Client: What surface does this minibinder cover? The target is an Smf family DNA processing protein from Streptococcaceae, possibly just one domain of it.

Target sequence: MNNFELFKLKKAGLTNLNILAILDYQEKQEKSLSLRNMAVVSKCKNPILFMEKYKALDTKELRKEFNCFPSVSILDDEYPLELKHCYNPPVLLFYQGNLELLNRPKMAVVGARTASATGTKSVQKIVKELGNHFVIVSGLARGIDTSAHLSALKNGGASIAVIGCGLDVYYPKENKQLQAYMAKNHLVLSEYVAGEAPLKFHFPERNRIIAGYQI

Starting binder: MRRLVVDYERNGRRYRVELETNPDRVFRVYFQIDEDPIYLAGNLDESAYSIDVDPREVRIRVTRR

Predicted starting complex, target first:
Amino acid sequence: MNNFELFKLKKAGLTNLNILAILDYQEKQEKSLSLRNMAVVSKCKNPILFMEKYKALDTKELRKEFNCFPSVSILDDEYPLELKHCYNPPVLLFYQGNLELLNRPKMAVVGARTASATGTKSVQKIVKELGNHFVIVSGLARGIDTSAHLSALKNGGASIAVIGCGLDVYYPKENKQLQAYMAKNHLVLSEYVAGEAPLKFHFPERNRIIAGYQI
Amino acid sequence: MRRLVVDYERNGRRYRVELETNPDRVFRVYFQIDEDPIYLAGNLDESAYSIDVDPREVRIRVTRR
Repeated sequence: MNNFELFKLKKAGLTNLNILAILDYQEKQEKSLSLRNMAVVSKCKNPILFMEKYKALDTKELRKEFNCFPSVSILDDEYPLELKHCYNPPVLLFYQGNLELLNRPKMAVVGARTASATGTKSVQKIVKELGNHFVIVSGLARGIDTSAHLSALKNGGASIAVIGCGLDVYYPKENKQLQAYMAKNHLVLSEYVAGEAPLKFHFPERNRIIAGYQI
Repeated sequence: MRRLVVDYERNGRRYRVELETNPDRVFRVYFQIDEDPIYLAGNLDESAYSIDVDPREVRIRVTRR
């Protein structure tokens, strides 16, 4: 099982939990699985539909999509152990920037999307202290997330953004320049493929990566 | 597991600070500043770091051990 094969399983409609079930079984049995056995072991809702979608995948087109951005998977040595031990750890992440930040001490900072002046000032004080010791992780949302990123960068620290859309999609629009700067100089992570829109259900999914809990 | 909960008011604004740590190195702090929640979470190596929360100043101090 490699990163492209994990991508194919996602494109065939398996959830992250479905893929984790396959990987856990393969580790315990120390052997590869047939497509049919993957469908059973995954516990996906519609194994017939999964197998049909998997067989119908256009490998050349999928390879082009997969190659839009570099990736790190739960199978890679660079994948941090603390993330691996969280609930429903992402099997595959696409990234832009300095992957080394993913293995430094980290502190997630998240909060309201409409931040008061007092809330913003409080985040600035907190992140000024935390950013001396930790990489600041947030979600590039309006409000507290934005303040956390900017404060970390202003104080010479490092920051990681975890987003709910493709790495080539800038959301919210107000953070386009911040996202582009972080992609070049820091780290932006996404579980979503290139071009993926910021759908509402992506944000609870993304939040589990930031802090292991919904905000 | 250590848990601290402090509620206070300063300049007409309400604050609540909750701090949780446990032997598995999970660190969580919640600040509620009126309607503005701020959540902190991370894996803290307590053998390497000490964290002091000052709820009246809405401040965190980190000391390397």

Consultant: It covers an exposed strand, the following loop and a neighboring helix. Binder residues 37 to 41 pair backbone to backbone with target Ala108, Val110 and Ala112, while binder Phe31 and Ile38 rest against the helix. All structures and binding outcomes here are computed predictions, not laboratory measurements.

Client: Do valine 26 to threonine, alanine 41 to serine and arginine 61 to threonine strengthen the binder's hold?

Consultant: Val26 has no stable target contact, Ala41 pairs with target Ala108, and Arg61 grazes target Glu129. Predicted binding stays roughly where it was, so the start remains the running best. Ser41 keeps the backbone hydrogen bond, which needs no particular side chain, though binder Asn43 leaves target Glu82.

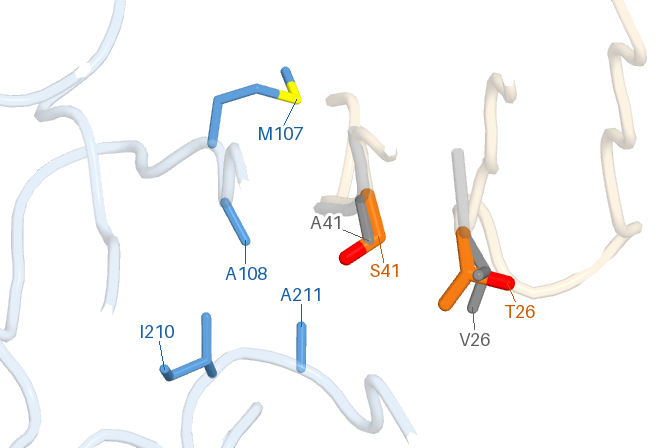
Alanine 41 to serine and valine 26 to threonine, with old side chains gray, new ones orange, and target residues, including Met107 and Ala108, blue. These views use one predicted model apiece and draw its polar contacts as dashes; a bond that most other predictions lack is treated as absent in the text.

Client: Is binding gained or reduced with tyrosine 49 to glycine?

Consultant: Tyr49 lies against target His133. Predicted binding is reduced, and the variant has no reliable placement. Glycine removes the ring and favors strands poorly, so either lost packing or a looser fold could be responsible.

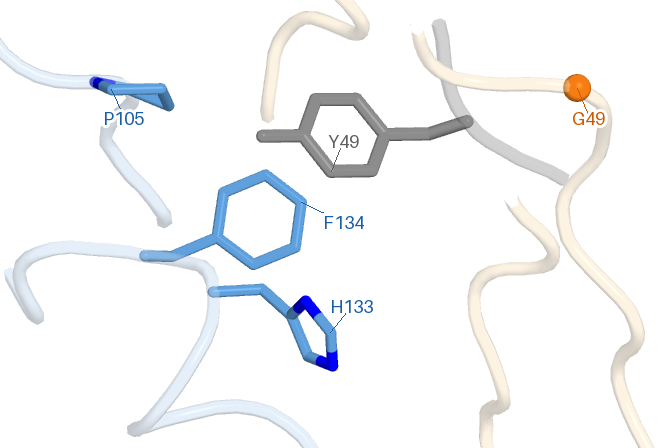
Tyrosine 49 to glycine, with target Pro105, His133 and Phe134.

Client: Is the valine 62 to isoleucine variant an improvement over the running best?

Consultant: Val62 touches target His133 and Phe134, and its backbone bonds to Glu129. The variant is predicted to be on par. Ile62 adds target Leu130 but loses that hydrogen bond, perhaps an even trade.

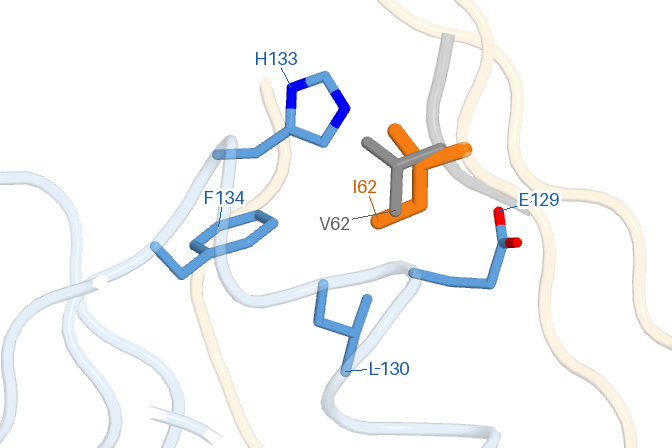
Valine 62 to isoleucine, with target Glu129, Leu130, His133 and Phe134.

Client: Is binding better after isoleucine 60 to arginine, or not?

Consultant: Ile60 lightly brushes target Ile126, Glu129 and Leu130. Predicted binding is far worse, with no dependable pose. A long, charged side chain probably fits badly against this largely nonpolar face of the helix.

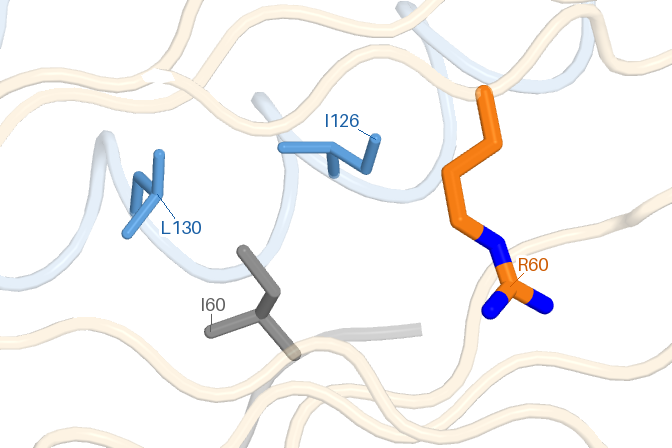
Isoleucine 60 to arginine, laid onto the earlier pose beside target Ile126 and Leu130.

Client: Do isoleucine 33 to leucine, leucine 40 to tryptophan and isoleucine 51 to tyrosine strengthen the hold?

Consultant: Ile33 meets target Thr118, Leu40 sits on target Val109, and Ile51 skims target Met107. Modelled binding gets much weaker, and the binder's position becomes uncertain. The larger rings may crowd the paired strands, but no single replacement can be blamed.

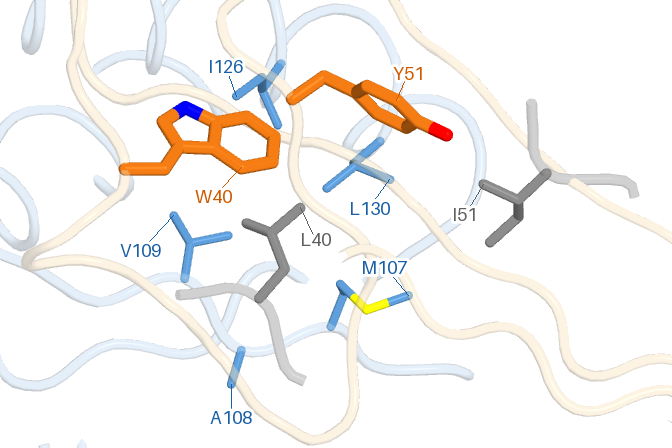
Leucine 40 to tryptophan and isoleucine 51 to tyrosine, laid onto the earlier pose near target Met107, Val109, Ile126 and Leu130.

Client: Is binding gained or reduced with arginine 28 to glutamine?

Consultant: Arg28 leans on target Tyr213 and hydrogen bonds to it. Predicted binding is essentially unchanged. Gln28 makes no lasting contact, suggesting that this interaction is dispensable.

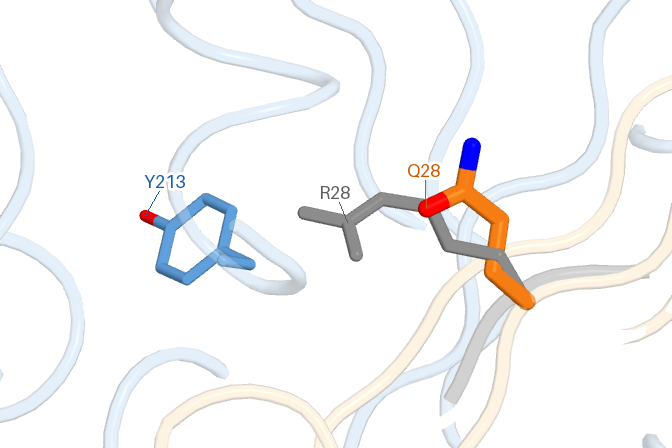
Arginine 28 to glutamine, with target Tyr213.

Client: Does the arginine 13 to histidine variant improve on the running best, still the starting design?

Consultant: Arg13 packs against target Thr118 and hydrogen bonds to it. The variant is a predicted improvement and becomes the running best. His13 only grazes Thr118, while binder Val26 gains target Gln214 and Ile215, and binder Asn43 loses target Glu82. The binder may settle differently, but these contacts don't clearly explain the gain.

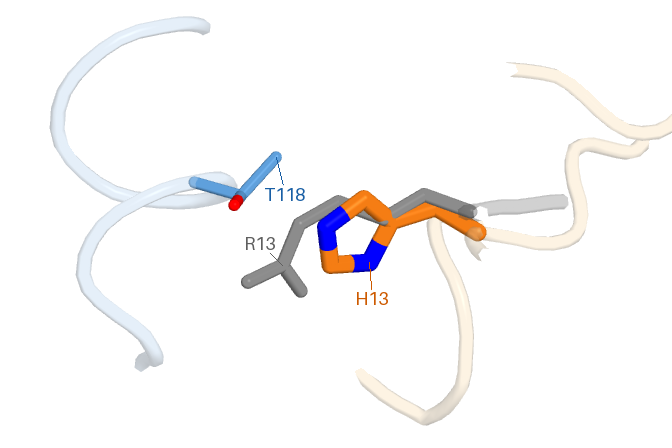
Arginine 13 to histidine, with target Thr118.

Client: Is binding better after glutamate 57 to leucine, or not?

Consultant: Glu57, in a loop, hydrogen bonds through its backbone to target Lys125. Expected binding is about the same, so glutamate stays. Leucine keeps that bond, which may be why losing the charge matters little.

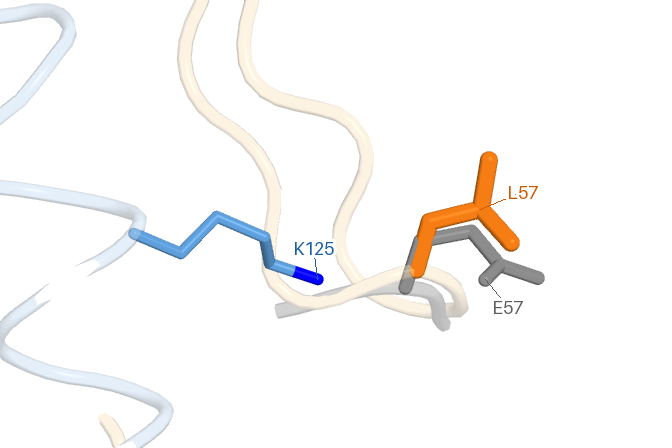
Glutamate 57 to leucine, with target Lys125.

Client: Do valine 26 to isoleucine, arginine 28 to isoleucine and arginine 61 to lysine tighten the hold?

Consultant: Val26 now rests on target Gln214 and Ile215, while Arg28 and Arg61 just reach target Gln214 and Glu129, respectively. Predicted binding stays roughly level, and none is kept. Ile26 exchanges target Ile215 for Tyr213, Ile28 has no steady partner, and Lys61 remains peripheral. Binder Leu40 gains target Ile126 and Leu130, so added contacts need not bring a benefit.

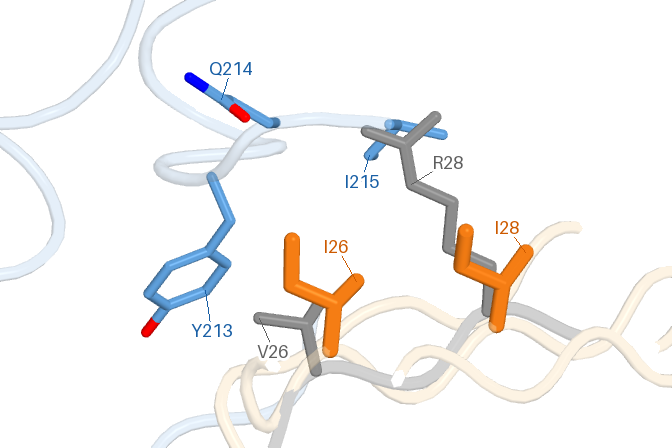
Valine 26 and arginine 28 to isoleucine, with target Tyr213, Gln214 and Ile215.

Client: Is binding gained or reduced with isoleucine 38 to tyrosine?

Consultant: Ile38, on the pairing strand, nestles against target Val123 and Ile144. Computed binding is reduced. Tyr38 keeps both and adds target Gly119, but binder Asp36 loses its packing with target Ala115 and Ser116 and its bond to the Ser116 backbone. The bulkier ring probably pushes Asp36 away from that loop.

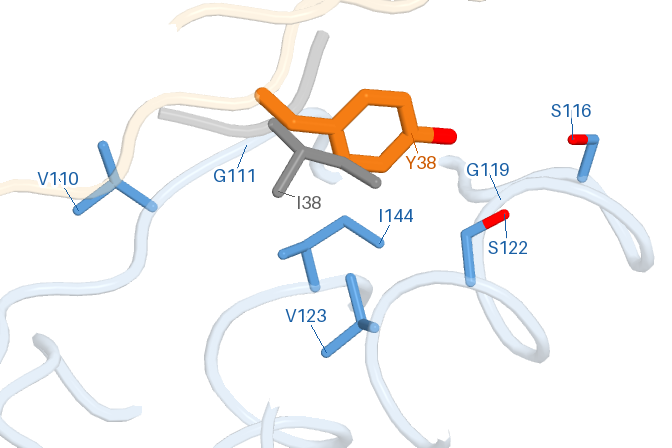
Isoleucine 38 to tyrosine, with target Ser116, Gly119, Val123 and Ile144.

Client: Is the variant with tyrosine 30 to phenylalanine, leucine 40 to valine and alanine 41 to serine an improvement?

Consultant: Tyr30 has no consistent target contact, Leu40 sits on target Val109, and Ala41 pairs with target Ala108 and touches Gln214. This is a large predicted improvement, and all three join the running best. Val40 keeps Val109, Ser41 keeps the pairing, and binder Leu44 and Tyr49 gain target Phe134, while binder Val26 loses its packing. A compact, strand-favoring valine may let the sheet sit closer, though its effect isn't isolated.

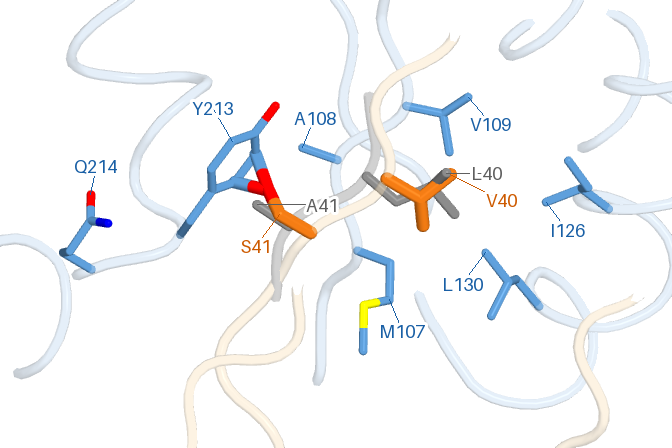
Leucine 40 to valine and alanine 41 to serine, with target Met107, Ala108 and Val109.

Client: Is binding better after phenylalanine 27 to methionine, aspartate 36 to lysine and glutamate 57 to aspartate, or not?

Consultant: Phe27 touches target Met107. Asp36 lies against target Ala115, Ser116 and Gly119, hydrogen bonding to the serine's side chain and backbone, and Glu57 bonds to target Lys125. Predicted binding is worse. Met27 keeps its partner and Asp57 adds a salt bridge to Lys125, but Lys36 shifts to target Ala112 and Thr114, and binder Leu44 leaves target Phe134. Losing the Ser116 bonds is a plausible cause, though any of the three could contribute.

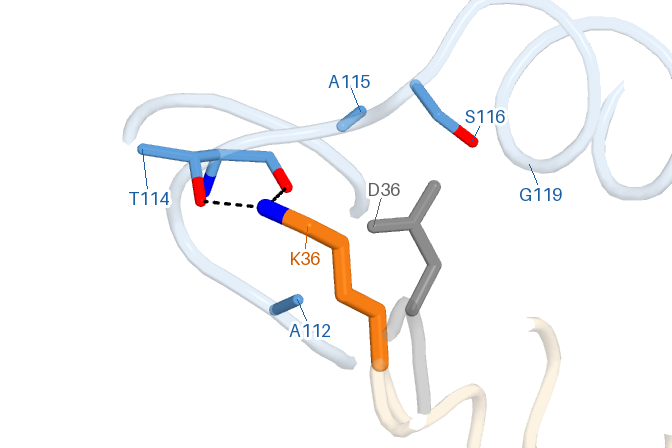
Aspartate 36 to lysine, with target Ala112, Thr114, Ala115 and Ser116.

Client: Do tyrosine 8 to phenylalanine, asparagine 43 to arginine and leucine 44 to valine strengthen the hold?

Consultant: Tyr8 has no regular target partner, Asn43 brushes target Glu82, Lys106 and Tyr213, and Leu44 rests on target Phe134. Yes, predicted binding strengthens, and all three carry forward. Arg43 packs against Glu82, Val44 only skims target Met107 and Phe134, and Phe8 stays off the interface. Arginine's reach and positive charge may suit the glutamate, but the gain belongs to the group.

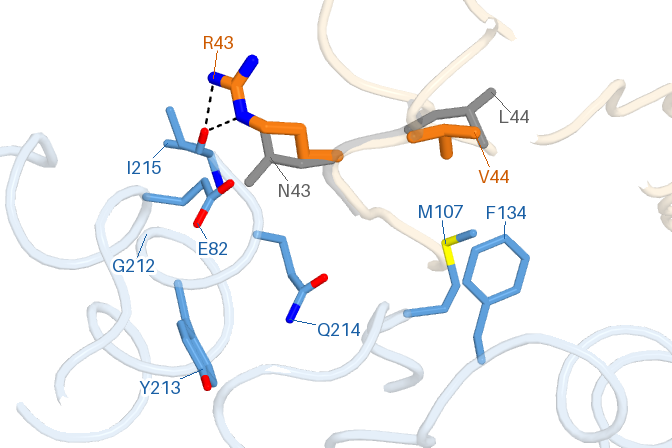
Asparagine 43 to arginine and leucine 44 to valine, with target Glu82, Met107 and Phe134.

Client: Is binding gained or reduced with proline 37 to valine?

Consultant: Pro37 both touches target Ala112 and pairs with its backbone. Predicted binding hardly moves, so proline stays. Val37 loses the packing, and binder His13 loses a hydrogen bond it now makes to target Thr118. The backbone pairing survives and may be what counts here.

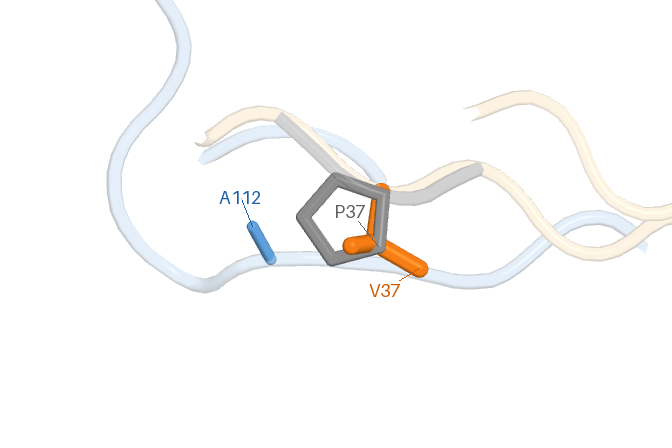
Proline 37 to valine, with target Ala112.

Client: Is the variant with arginine 10 to glutamine, valine 26 to isoleucine and arginine 61 to asparagine an improvement?

Consultant: Arg10 has no persistent target contact, Val26 again touches target Ile215, and Arg61 grazes target Glu129. It is modelled as on par and isn't kept. The new residues repeat that pattern, which suggests tolerant positions.

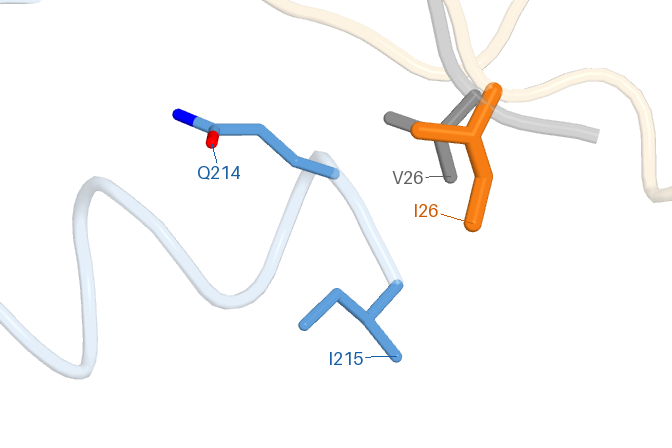
Valine 26 to isoleucine, with target Gln214 and Ile215.

Client: Is binding better after arginine 61 to asparagine alone, or not?

Consultant: Arg61 has only that glancing contact with target Glu129. Predicted binding is effectively unchanged, and arginine stays. Asn61 touches just as lightly, so the opposite charges apparently contribute little.

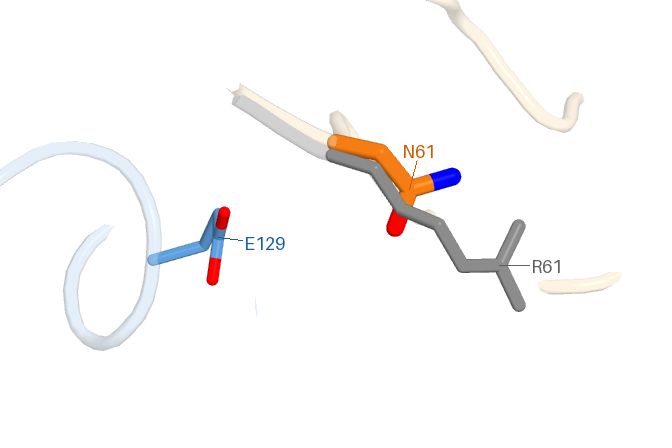
Arginine 61 to asparagine, with target Glu129.

Client: Do histidine 13 to arginine, valine 26 to isoleucine and arginine 61 to asparagine strengthen the hold?

Consultant: His13 touches and hydrogen bonds to target Thr118, Val26 meets target Ile215, and Arg61 brushes target Glu129. Predicted binding stays about where it was, so the running best stands. Arg13 makes the same contacts as histidine, Ile26 adds target Gln214, and Asn61 stays marginal. Histidine's earlier advantage may depend on the surrounding sequence.

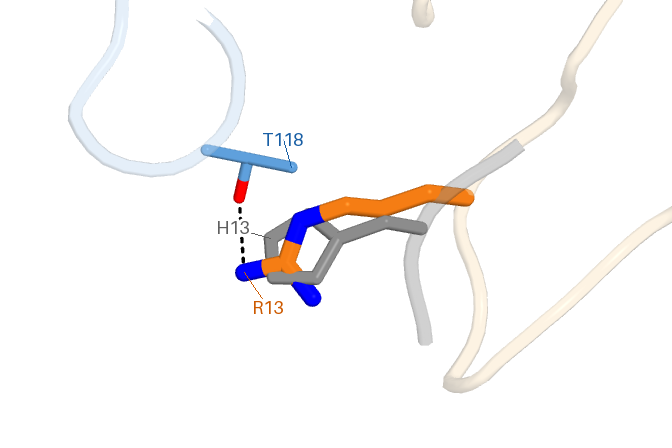
Histidine 13 to arginine, with target Thr118.

Client: Which design is best overall?

Consultant: The one carrying Phe8, His13, Phe30, Val40, Ser41, Arg43 and Val44. It is predicted to bind far better than the start, with a confidently modelled interface.

Its sequence: MRRLVVDFERNGHRYRVELETNPDRVFRVFFQIDEDPIYVSGRVDESAYSIDVDPREVRIRVTRR

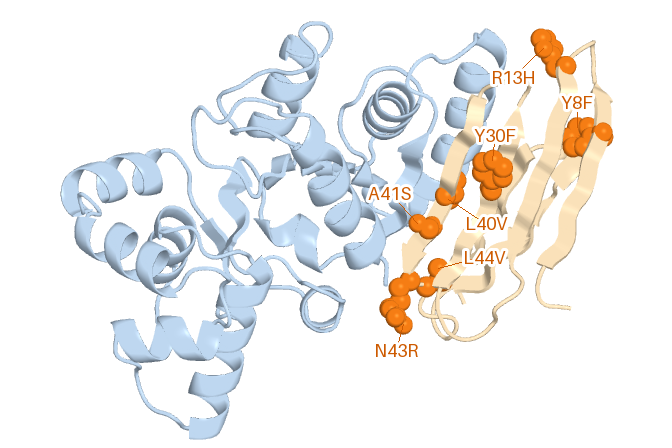
The whole final complex, with the target pale blue, the binder pale orange, and side chains that differ from the start as orange spheres.

Client: What does this target want from a binder?

Consultant: The predictions favor a strand whose positions 37, 39 and 41 pair with the backbone of target Ala112, Val110 and Ala108. Between them, they favor modest, branched, nonpolar side chains: Ile38 against target Val123 and Ile144, and Val40 against target Met107 and Val109. At the strand's ends, the best design has a short hydrogen bond acceptor, Asp36, for target Ser116, and a long positive residue, Arg43, beside target Glu82. The evidence for positions 36, 40 and 43 comes only from combined replacements.

Around that strand, the predictions favor nonpolar cover: Phe27 on target Met107, Phe31 on target Ile126, Ile60 on target Leu130, and Tyr49 and Val62 on target His133 and Phe134. Histidine or arginine at binder position 13 can hydrogen bond to target Thr118, while positions 26, 28, 57 and 61 appear tolerant. The predictions argue against arginine at 60, glycine at 49 and tyrosine at 38 and, less certainly, against lysine at 36 or large rings at 40 and 51.